# Editing a minibinder against the phosphatase YihX

The surface this binder covered on YihX, an alpha-D-glucose-1-phosphate phosphatase from Actinomycetes, was made mostly of helices and loops. The helices presented valine and proline side chains alongside glutamates and a lysine, while the loops mixed small, hydrophobic and charged residues.

The target sequence was: MTNWIVFDYGEVLSLRTAAVPKLAAAMGVSPETFEPVYWSVRDPYDRGCPDLEYWTSIGDQVGAKVDDALSAELTALDVAGWGQLAPGSLDLLQSLSDAGASLALLSNAPSAFGVWVREQEWAKLFKHTLFSGDVKVAKPDAEIFQLLLDKLGAAPEECLFFDDRQVNIDGARAVGIRAHLWDGAEAARAALA

The 63-residue minibinder started as: MLRFKEGGPEAERNFERELRKALRFFLSQVEEYEGTPEAEEVIDWYYKLFVRDAEELIDRFFV

A model of the two together, with the target as the first chain:
């Protein structure tokens, strides 16, 4: 039945970003001022708006000017901040791959993050990766799940999708994809048994 | 007095696991920033983040 195991990245395979204080410092503001704005305008960035547009939108709200050089610095810091795998993630992926599972990654992320992921050794464990910023649609929209199924050549019932956000679980289920709310690697192993 | 919304050892283990995860993240950032010029501001912010995480966990697991 399950031919594909599909993982979210952020706070599923990865730790929470460690970039907020560094991004805030680069913009000359406190982390307390920066963090709410970082998240409040993230959806357009995840849906493919350019790096400069995202950082300029934040800068306008916090009173900082953003040029191309600062935009590139902020983008690099942001990508690096999401780069730490959670404990147990690599072991889970490796054990599933060793058991013959077909793995895919489905992440709401800007294209710059996708470029970085494709360069990682652990990303070779995935037969397919799909990033919202590359296709300009995002979870929980039905369209990104349909793009995923097309990319995998899979029927919805052949997939099991793990994500830490209920809205994305609901979105996957609405197109017939089997989905499980992420509660750590051990719970994921139990759901796959 | 706080009481779990759903009793039993599984609820207690889940709460403890999530709280320890938040604490480990906070302590990792204390270690990174301790001794730096920005330590006071950044560590204080991470402490507030940890408190926010703990409050959300309390809301999730307790009545």
């Amino acid at each position: 039945m399950t031919n594909w195991i599909v993982f979210d990245y952020g706070e599923v395979l990865s730790l929470r970003t460690a970039a907020v204080p560094k991004l805030a410092a680069a913009m000359g503001v406190s982390p307390e001022t920066f963090e709410p704005v970082y998240w409040s305008v993230r959806d357009p960035y995840d849906r493919g708006c350019p790096d400069l547009e995202y950082w300029t939108s934040i800068g306008d709200q916090v009173g900082a000017k953003v040029d191309d050089a600062l935009s590139a610095e902020l983008t690099a810091l942001d990508v690096a901040g999401w780069g730490q795998l959670a404990p147990g993630s690599l072991d889970l992926l490796q054990s599933l791959s060793d058991a013959g599972a077909s793995l895919a990654l489905l992440s709401n992320a800007p294209s710059a993050f996708g470029v970085w992921v494709r360069e990682q050794e652990w990303a070779k464990l995935f037969k397919h990766t799909l990033f919202s910023g590359d296709v300009k649609v995002a979870k929980p929209d039905a369209e990104i799940f349909q793009l995923l199924l097309d990319k995998l050549g899979a029927a919805p019932e052949e997939c099991l999708f793990f994500d830490d956000r209920q809205v994305n679980i609901d979105g996957a289920r609405a197109v017939g994809i089997r989905a499980h709310l992420w509660d750590g690697a051990e719970a994921a192993r139990a759901a796959l048994a | 007095m706080l009481r779990f919304k759903e009793g039993g050892p599984e609820a207690e283990r889940n709460f403890e696991r999530e709280l320890r995860k938040a604490l480990r993240f906070f302590l990792s950032q204390v270690e990174e920033y301790e001794g730096t010029p920005e330590a006071e501001e950044v560590i204080d912010w991470y402490y507030k983040l940890f408190v926010r995480d703990a409050e959300e966990l309390i809301d999730r697991f307790f009545v």

Nothing was measured in a lab: the structures and the effect of every edit were computed. Each mutant was made from, and compared with, the best design so far, here called the template.

1. Changing aspartate 53 to glutamate was predicted to weaken binding. In the binder's second helix, Asp53 had formed a salt bridge with the target's Arg16. The mutant could not be placed reliably on the target. Glutamate keeps the charge but adds a carbon, so the reach of the side chain probably mattered.

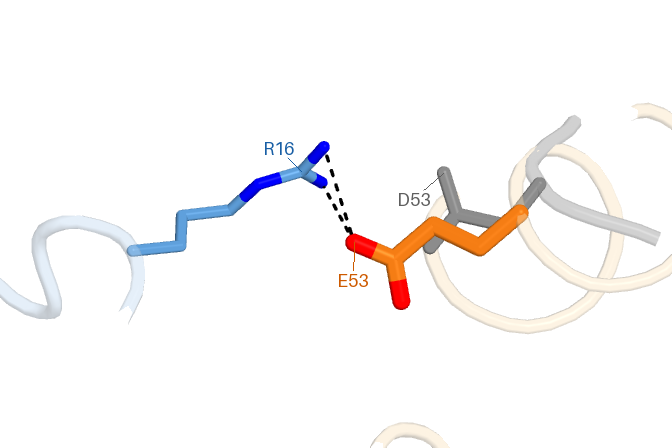
Aspartate 53 (gray) to glutamate (orange), with the target's Arg16 in blue. Here and below, any dashes link polar atoms that lie close in one sampled model; the description keeps to bonds found in a majority of the models.

2. Tryptophan 45 to phenylalanine weakened predicted binding. From the second helix, Trp45 had rested against the target's Val20, Pro21, Pro31, Glu32 and Glu35. The mutant's position was uncertain, but a single ring plausibly covered too little of this broad patch.

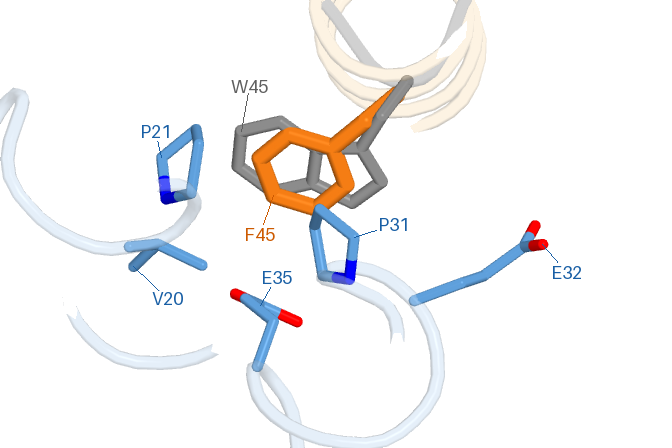
Tryptophan 45 to phenylalanine, with target residues Val20, Pro21, Pro31, Glu32 and Glu35.

3. With lysine 48 changed to tyrosine, binding was expected to weaken. Lys48, in the second helix, had paired with the target's Glu32, and no dependable complex emerged without it. A neutral ring cannot form that salt bridge, though its bulk could also have been the problem.

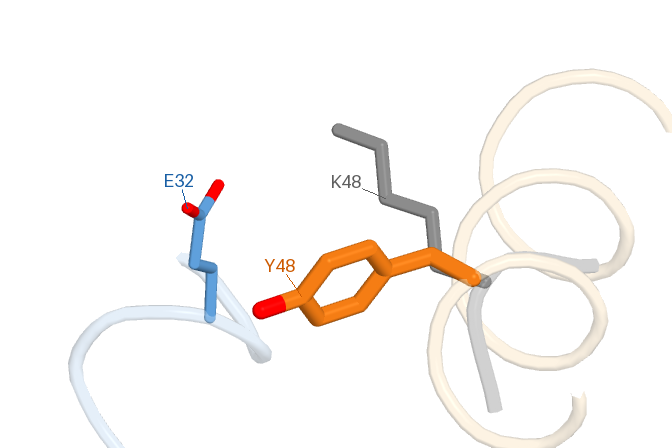
Lysine 48 to tyrosine, beside the target's Glu32.

4. Phenylalanine 25 to glutamate and arginine 52 to asparagine were together predicted to weaken binding. Phe25, in the first helix, had lain against the target's Arg16, while Arg52, in the second, had formed a salt bridge with its Glu35. With both replaced and the resulting arrangement unclear, neither edit could be blamed alone.

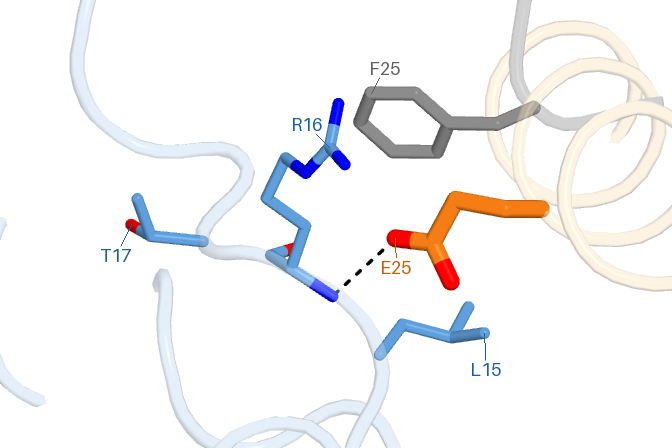
Phenylalanine 25 to glutamate, near the target's Leu15, Arg16 and Thr17.

5. Leucine 49 to tyrosine greatly weakened modelled binding. Leu49, a turn along the second helix from Trp45, had contacted the target's Arg16. The mutant had no trustworthy placement, perhaps because a long, rigid ring did not fit the space leucine had filled.

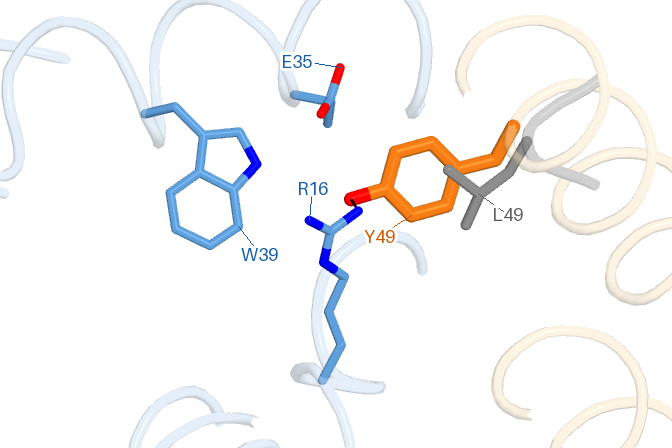
Leucine 49 to tyrosine, with the target's Arg16, Glu35 and Trp39.

6. Much weaker binding was predicted for arginine 52 to tyrosine. The edit removed the charge that had paired with the target's Glu35 and left the binding geometry unresolved. This mutant alone could not separate the loss of the salt bridge from the arrival of a bulky ring.

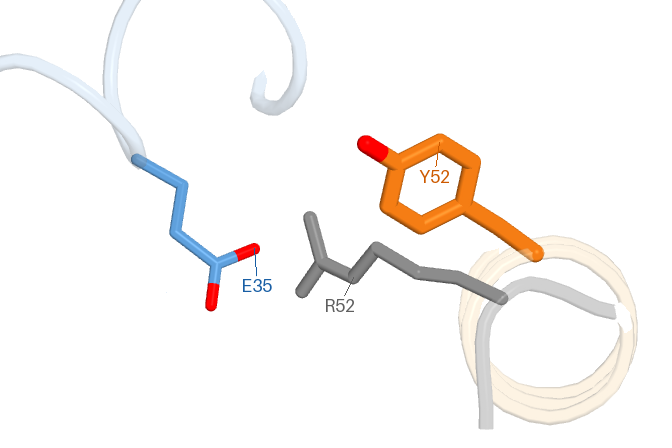
Arginine 52 to tyrosine, beside the target's Glu35.

7. Turning tryptophan 45 to histidine was predicted to weaken binding. No reliable fit replaced tryptophan's contacts around the target's Val20, Pro21 and Pro31. Histidine, like phenylalanine, is a smaller ring, which suggested that this patch needed a large surface as well as an aromatic one.

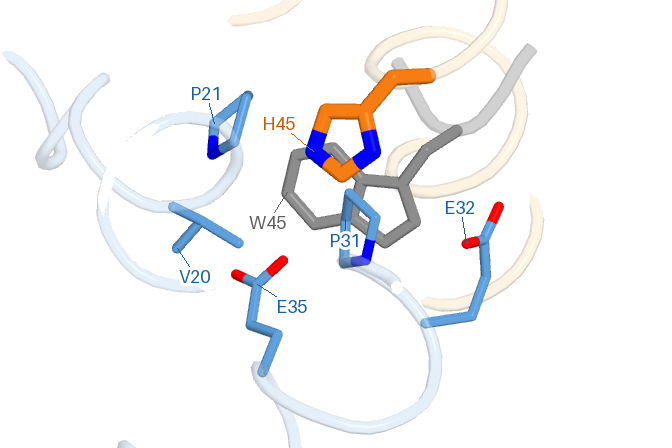
Tryptophan 45 to histidine, among target residues Val20, Pro21, Pro31, Glu32 and Glu35.

8. Phenylalanine 25 to leucine, combined with arginine 52 to methionine, sharply weakened computed binding. Nonpolar chains replaced both the ring against the target's Arg16 and the charge facing its Glu35. The new contacts could not be established, nor could each edit's share of the loss.

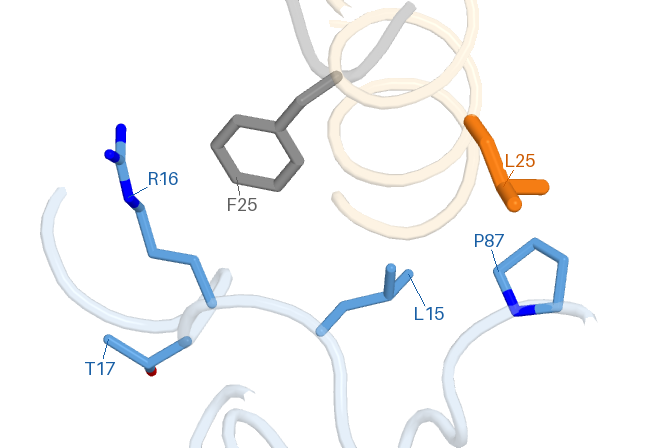
Phenylalanine 25 to leucine, overlaid on the template's pose, with the target's Leu15, Arg16, Thr17 and Pro87.

9. For leucine 49 to arginine, the prediction was weaker binding. A nonpolar neighbour of the target's Arg16 became a long, positive one, and the binder's placement grew doubtful. Charge repulsion may have contributed, as may a poor fit like that suspected for tyrosine.

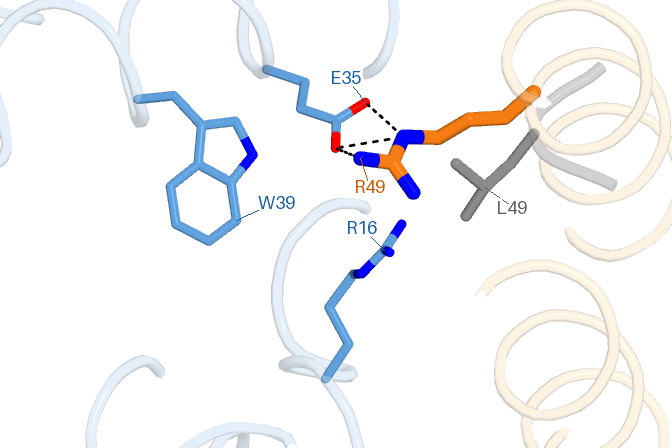
Leucine 49 to arginine, with the target's Arg16, Glu35 and Trp39.

10. Glutamine 29 to isoleucine left predicted binding about the same. In the first helix, Gln29 had only grazed the target's Ala18, whereas Ile29 settled against it. The binder's Lys21 gained a salt bridge to target Asp164, and its Phe25 and Tyr46 reached target Thr17 and Ala18, respectively. Binder Glu18 also no longer sat near the like-charged target Asp183. However, binder Glu32 lost its salt bridge to target Lys22, and binder Glu41 lost touch with target Pro31. Gains and losses may have cancelled, and the starting design remained the template.

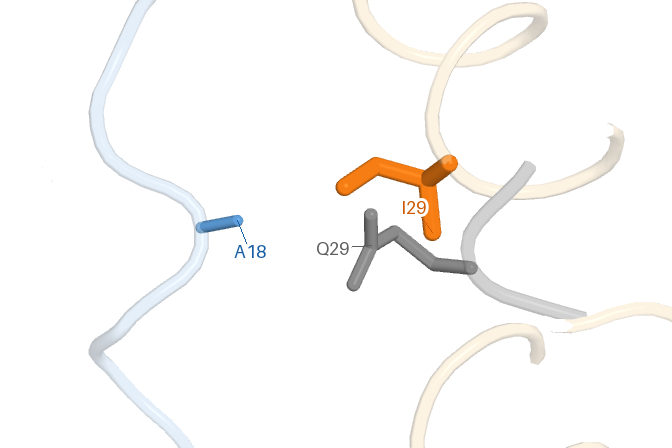
Glutamine 29 to isoleucine, beside the target's Ala18.

11. Leucine 49 to aspartate was predicted to weaken binding severely. An acid might seem a natural partner for the target's Arg16, yet no convincing complex formed. Taken with tyrosine and arginine, this suggested that leucine's size and nonpolar surface counted for more here than an opposite charge.

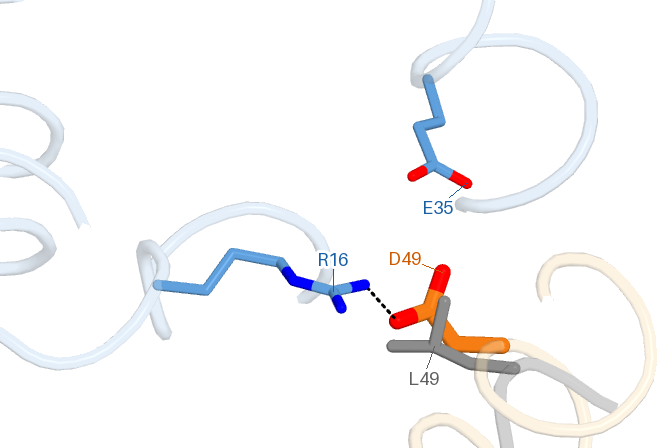
Leucine 49 to aspartate, with the target's Arg16 and Glu35.

12. Modelled binding weakened when phenylalanine 25 went to methionine. The ring had leaned on the target's Arg16, and the mutant's own contacts were too uncertain to read. Methionine is also hydrophobic, so a flat, rigid face probably suited the arginine better than a flexible chain did.

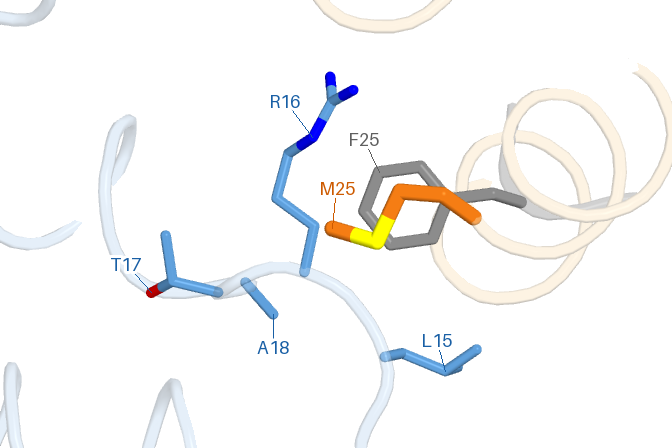
Phenylalanine 25 to methionine, near the target's Leu15, Arg16, Thr17 and Ala18.

13. Changing glutamate 18 to glutamine was predicted to strengthen binding. Glu18, in the first helix, had held a negative charge close to the target's Asp183. Gln18, similar in size but neutral, made no lasting contact, so the gain most likely came from relieving repulsion. This mutant became the template.

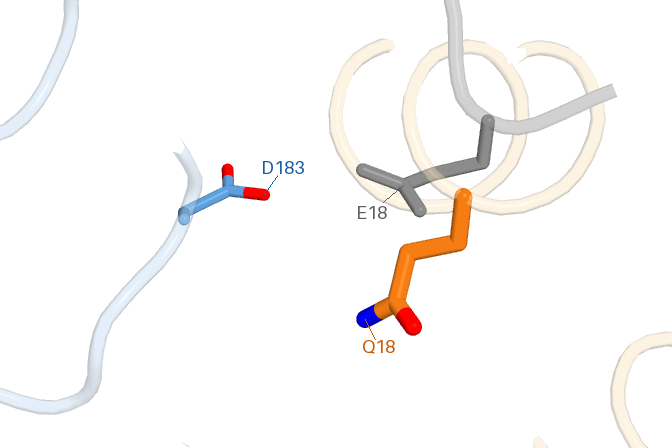
Glutamate 18 to glutamine, beside the target's Asp183.

14. Arginine 17 to phenylalanine strengthened predicted binding. Arg17, in the first helix, had both rested on the target's Asp183 and formed a salt bridge with it. Phe17 lay across Asp183 and Gly184, and the binder's Asn14 gained packing against Asp183. Covering this loop with a ring was apparently worth more than the charge pair. The edit joined Gln18 in the template.

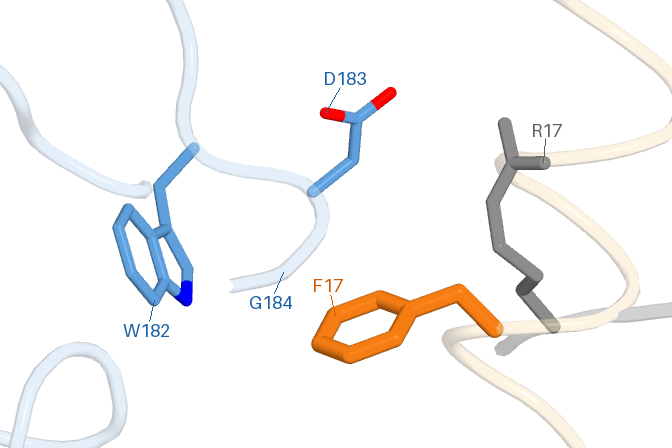
Arginine 17 to phenylalanine, with the target's Trp182, Asp183 and Gly184.

15. Tyrosine 46 to glutamate, together with arginine 52 to asparagine, was expected to weaken binding. In the second helix, Tyr46 had pressed against the target's Pro21, which Glu46 only brushed. Asn52 offered no stable replacement for the salt bridge to the target's Glu35. Either loss could have mattered, and the pair was not kept.

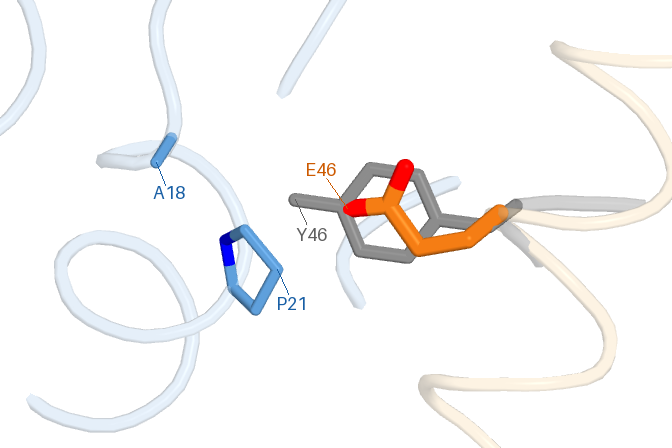
Tyrosine 46 to glutamate, near the target's Ala18 and Pro21.

16. Arginine 52 to asparagine alone made little difference to predicted binding, and the template stayed as it was. The salt bridge to the target's Glu35 disappeared again, so it seemed dispensable here, pointing to the loss of Tyr46 as the previous mutant's problem. It also hinted that tyrosine at 52 had suffered from its bulk, although that edit was made on an earlier template.

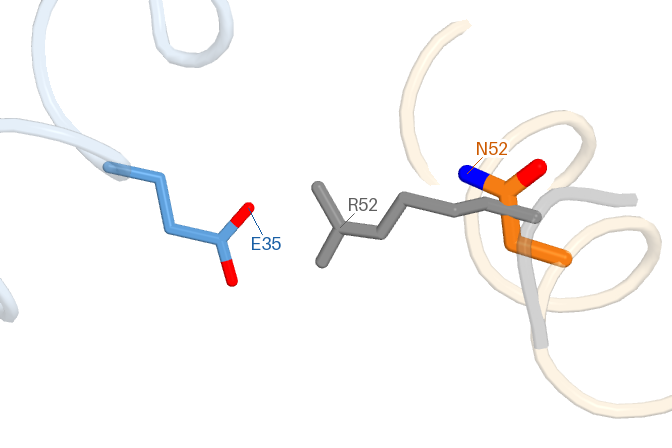
Arginine 52 to asparagine, beside the target's Glu35.

17. Asparagine 14 to serine and serine 28 to leucine, both in the first helix, were jointly predicted to strengthen binding. Ser14 kept a hydrogen bond to the target's Asp183 but gave up asparagine's packing, and the binder's Gln18 gained its own hydrogen bond to Asp183. Leu28 lightly touched the target's Leu15, where Ser28 had made no consistent contact. The smaller serine may have made room for Gln18, but neither edit was tested alone. Both were kept.

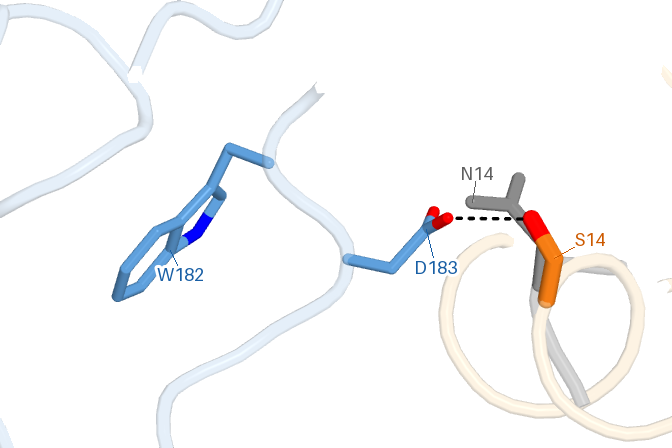
Asparagine 14 to serine, with the target's Trp182 and Asp183.

The best design overall carried Ser14, Phe17, Gln18 and Leu28, and was predicted to bind far more strongly than the start, with a confidently modelled interface.

Its sequence was: MLRFKEGGPEAERSFEFQLRKALRFFLLQVEEYEGTPEAEEVIDWYYKLFVRDAEELIDRFFV

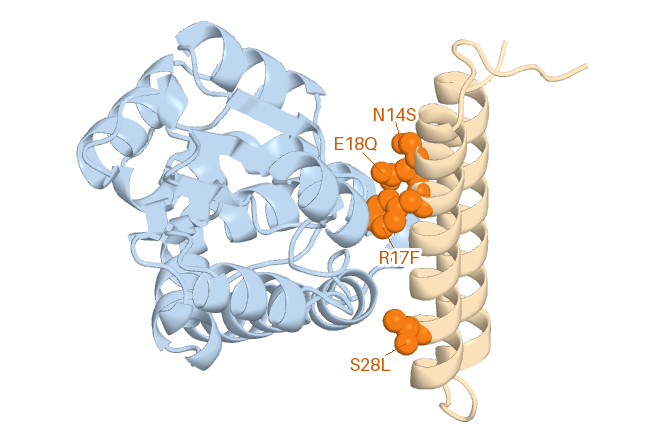
The whole final complex, with the target pale blue, the binder pale orange and side chains that differ from the start as orange spheres.

Against this target, the predictions favored large rings on the second helix: Trp45 over the patch around the target's Val20, Pro21 and Pro31, and Tyr46 against its Pro21. Around the target's Arg16, they favored a flat ring at binder position 25, a medium-sized nonpolar chain at 49 and a short acid at 53. At the target's Asp183 and Gly184, they preferred a ring at 17 flanked by neutral hydrogen-bonding residues at 14 and 18. The binder's Lys21 also paired with target Glu11 in the final model, though that position was never edited.

The choices to avoid, by the same predictions, were smaller rings at 45, charged or bulky residues at 49, methionine at 25, a longer acid at 53, tyrosine at 48 or 52, and negative charge at 18 and probably 46. The salt bridges from positions 17 and 52 appeared replaceable, whereas the close-fitting hydrophobic side chains were best left in place.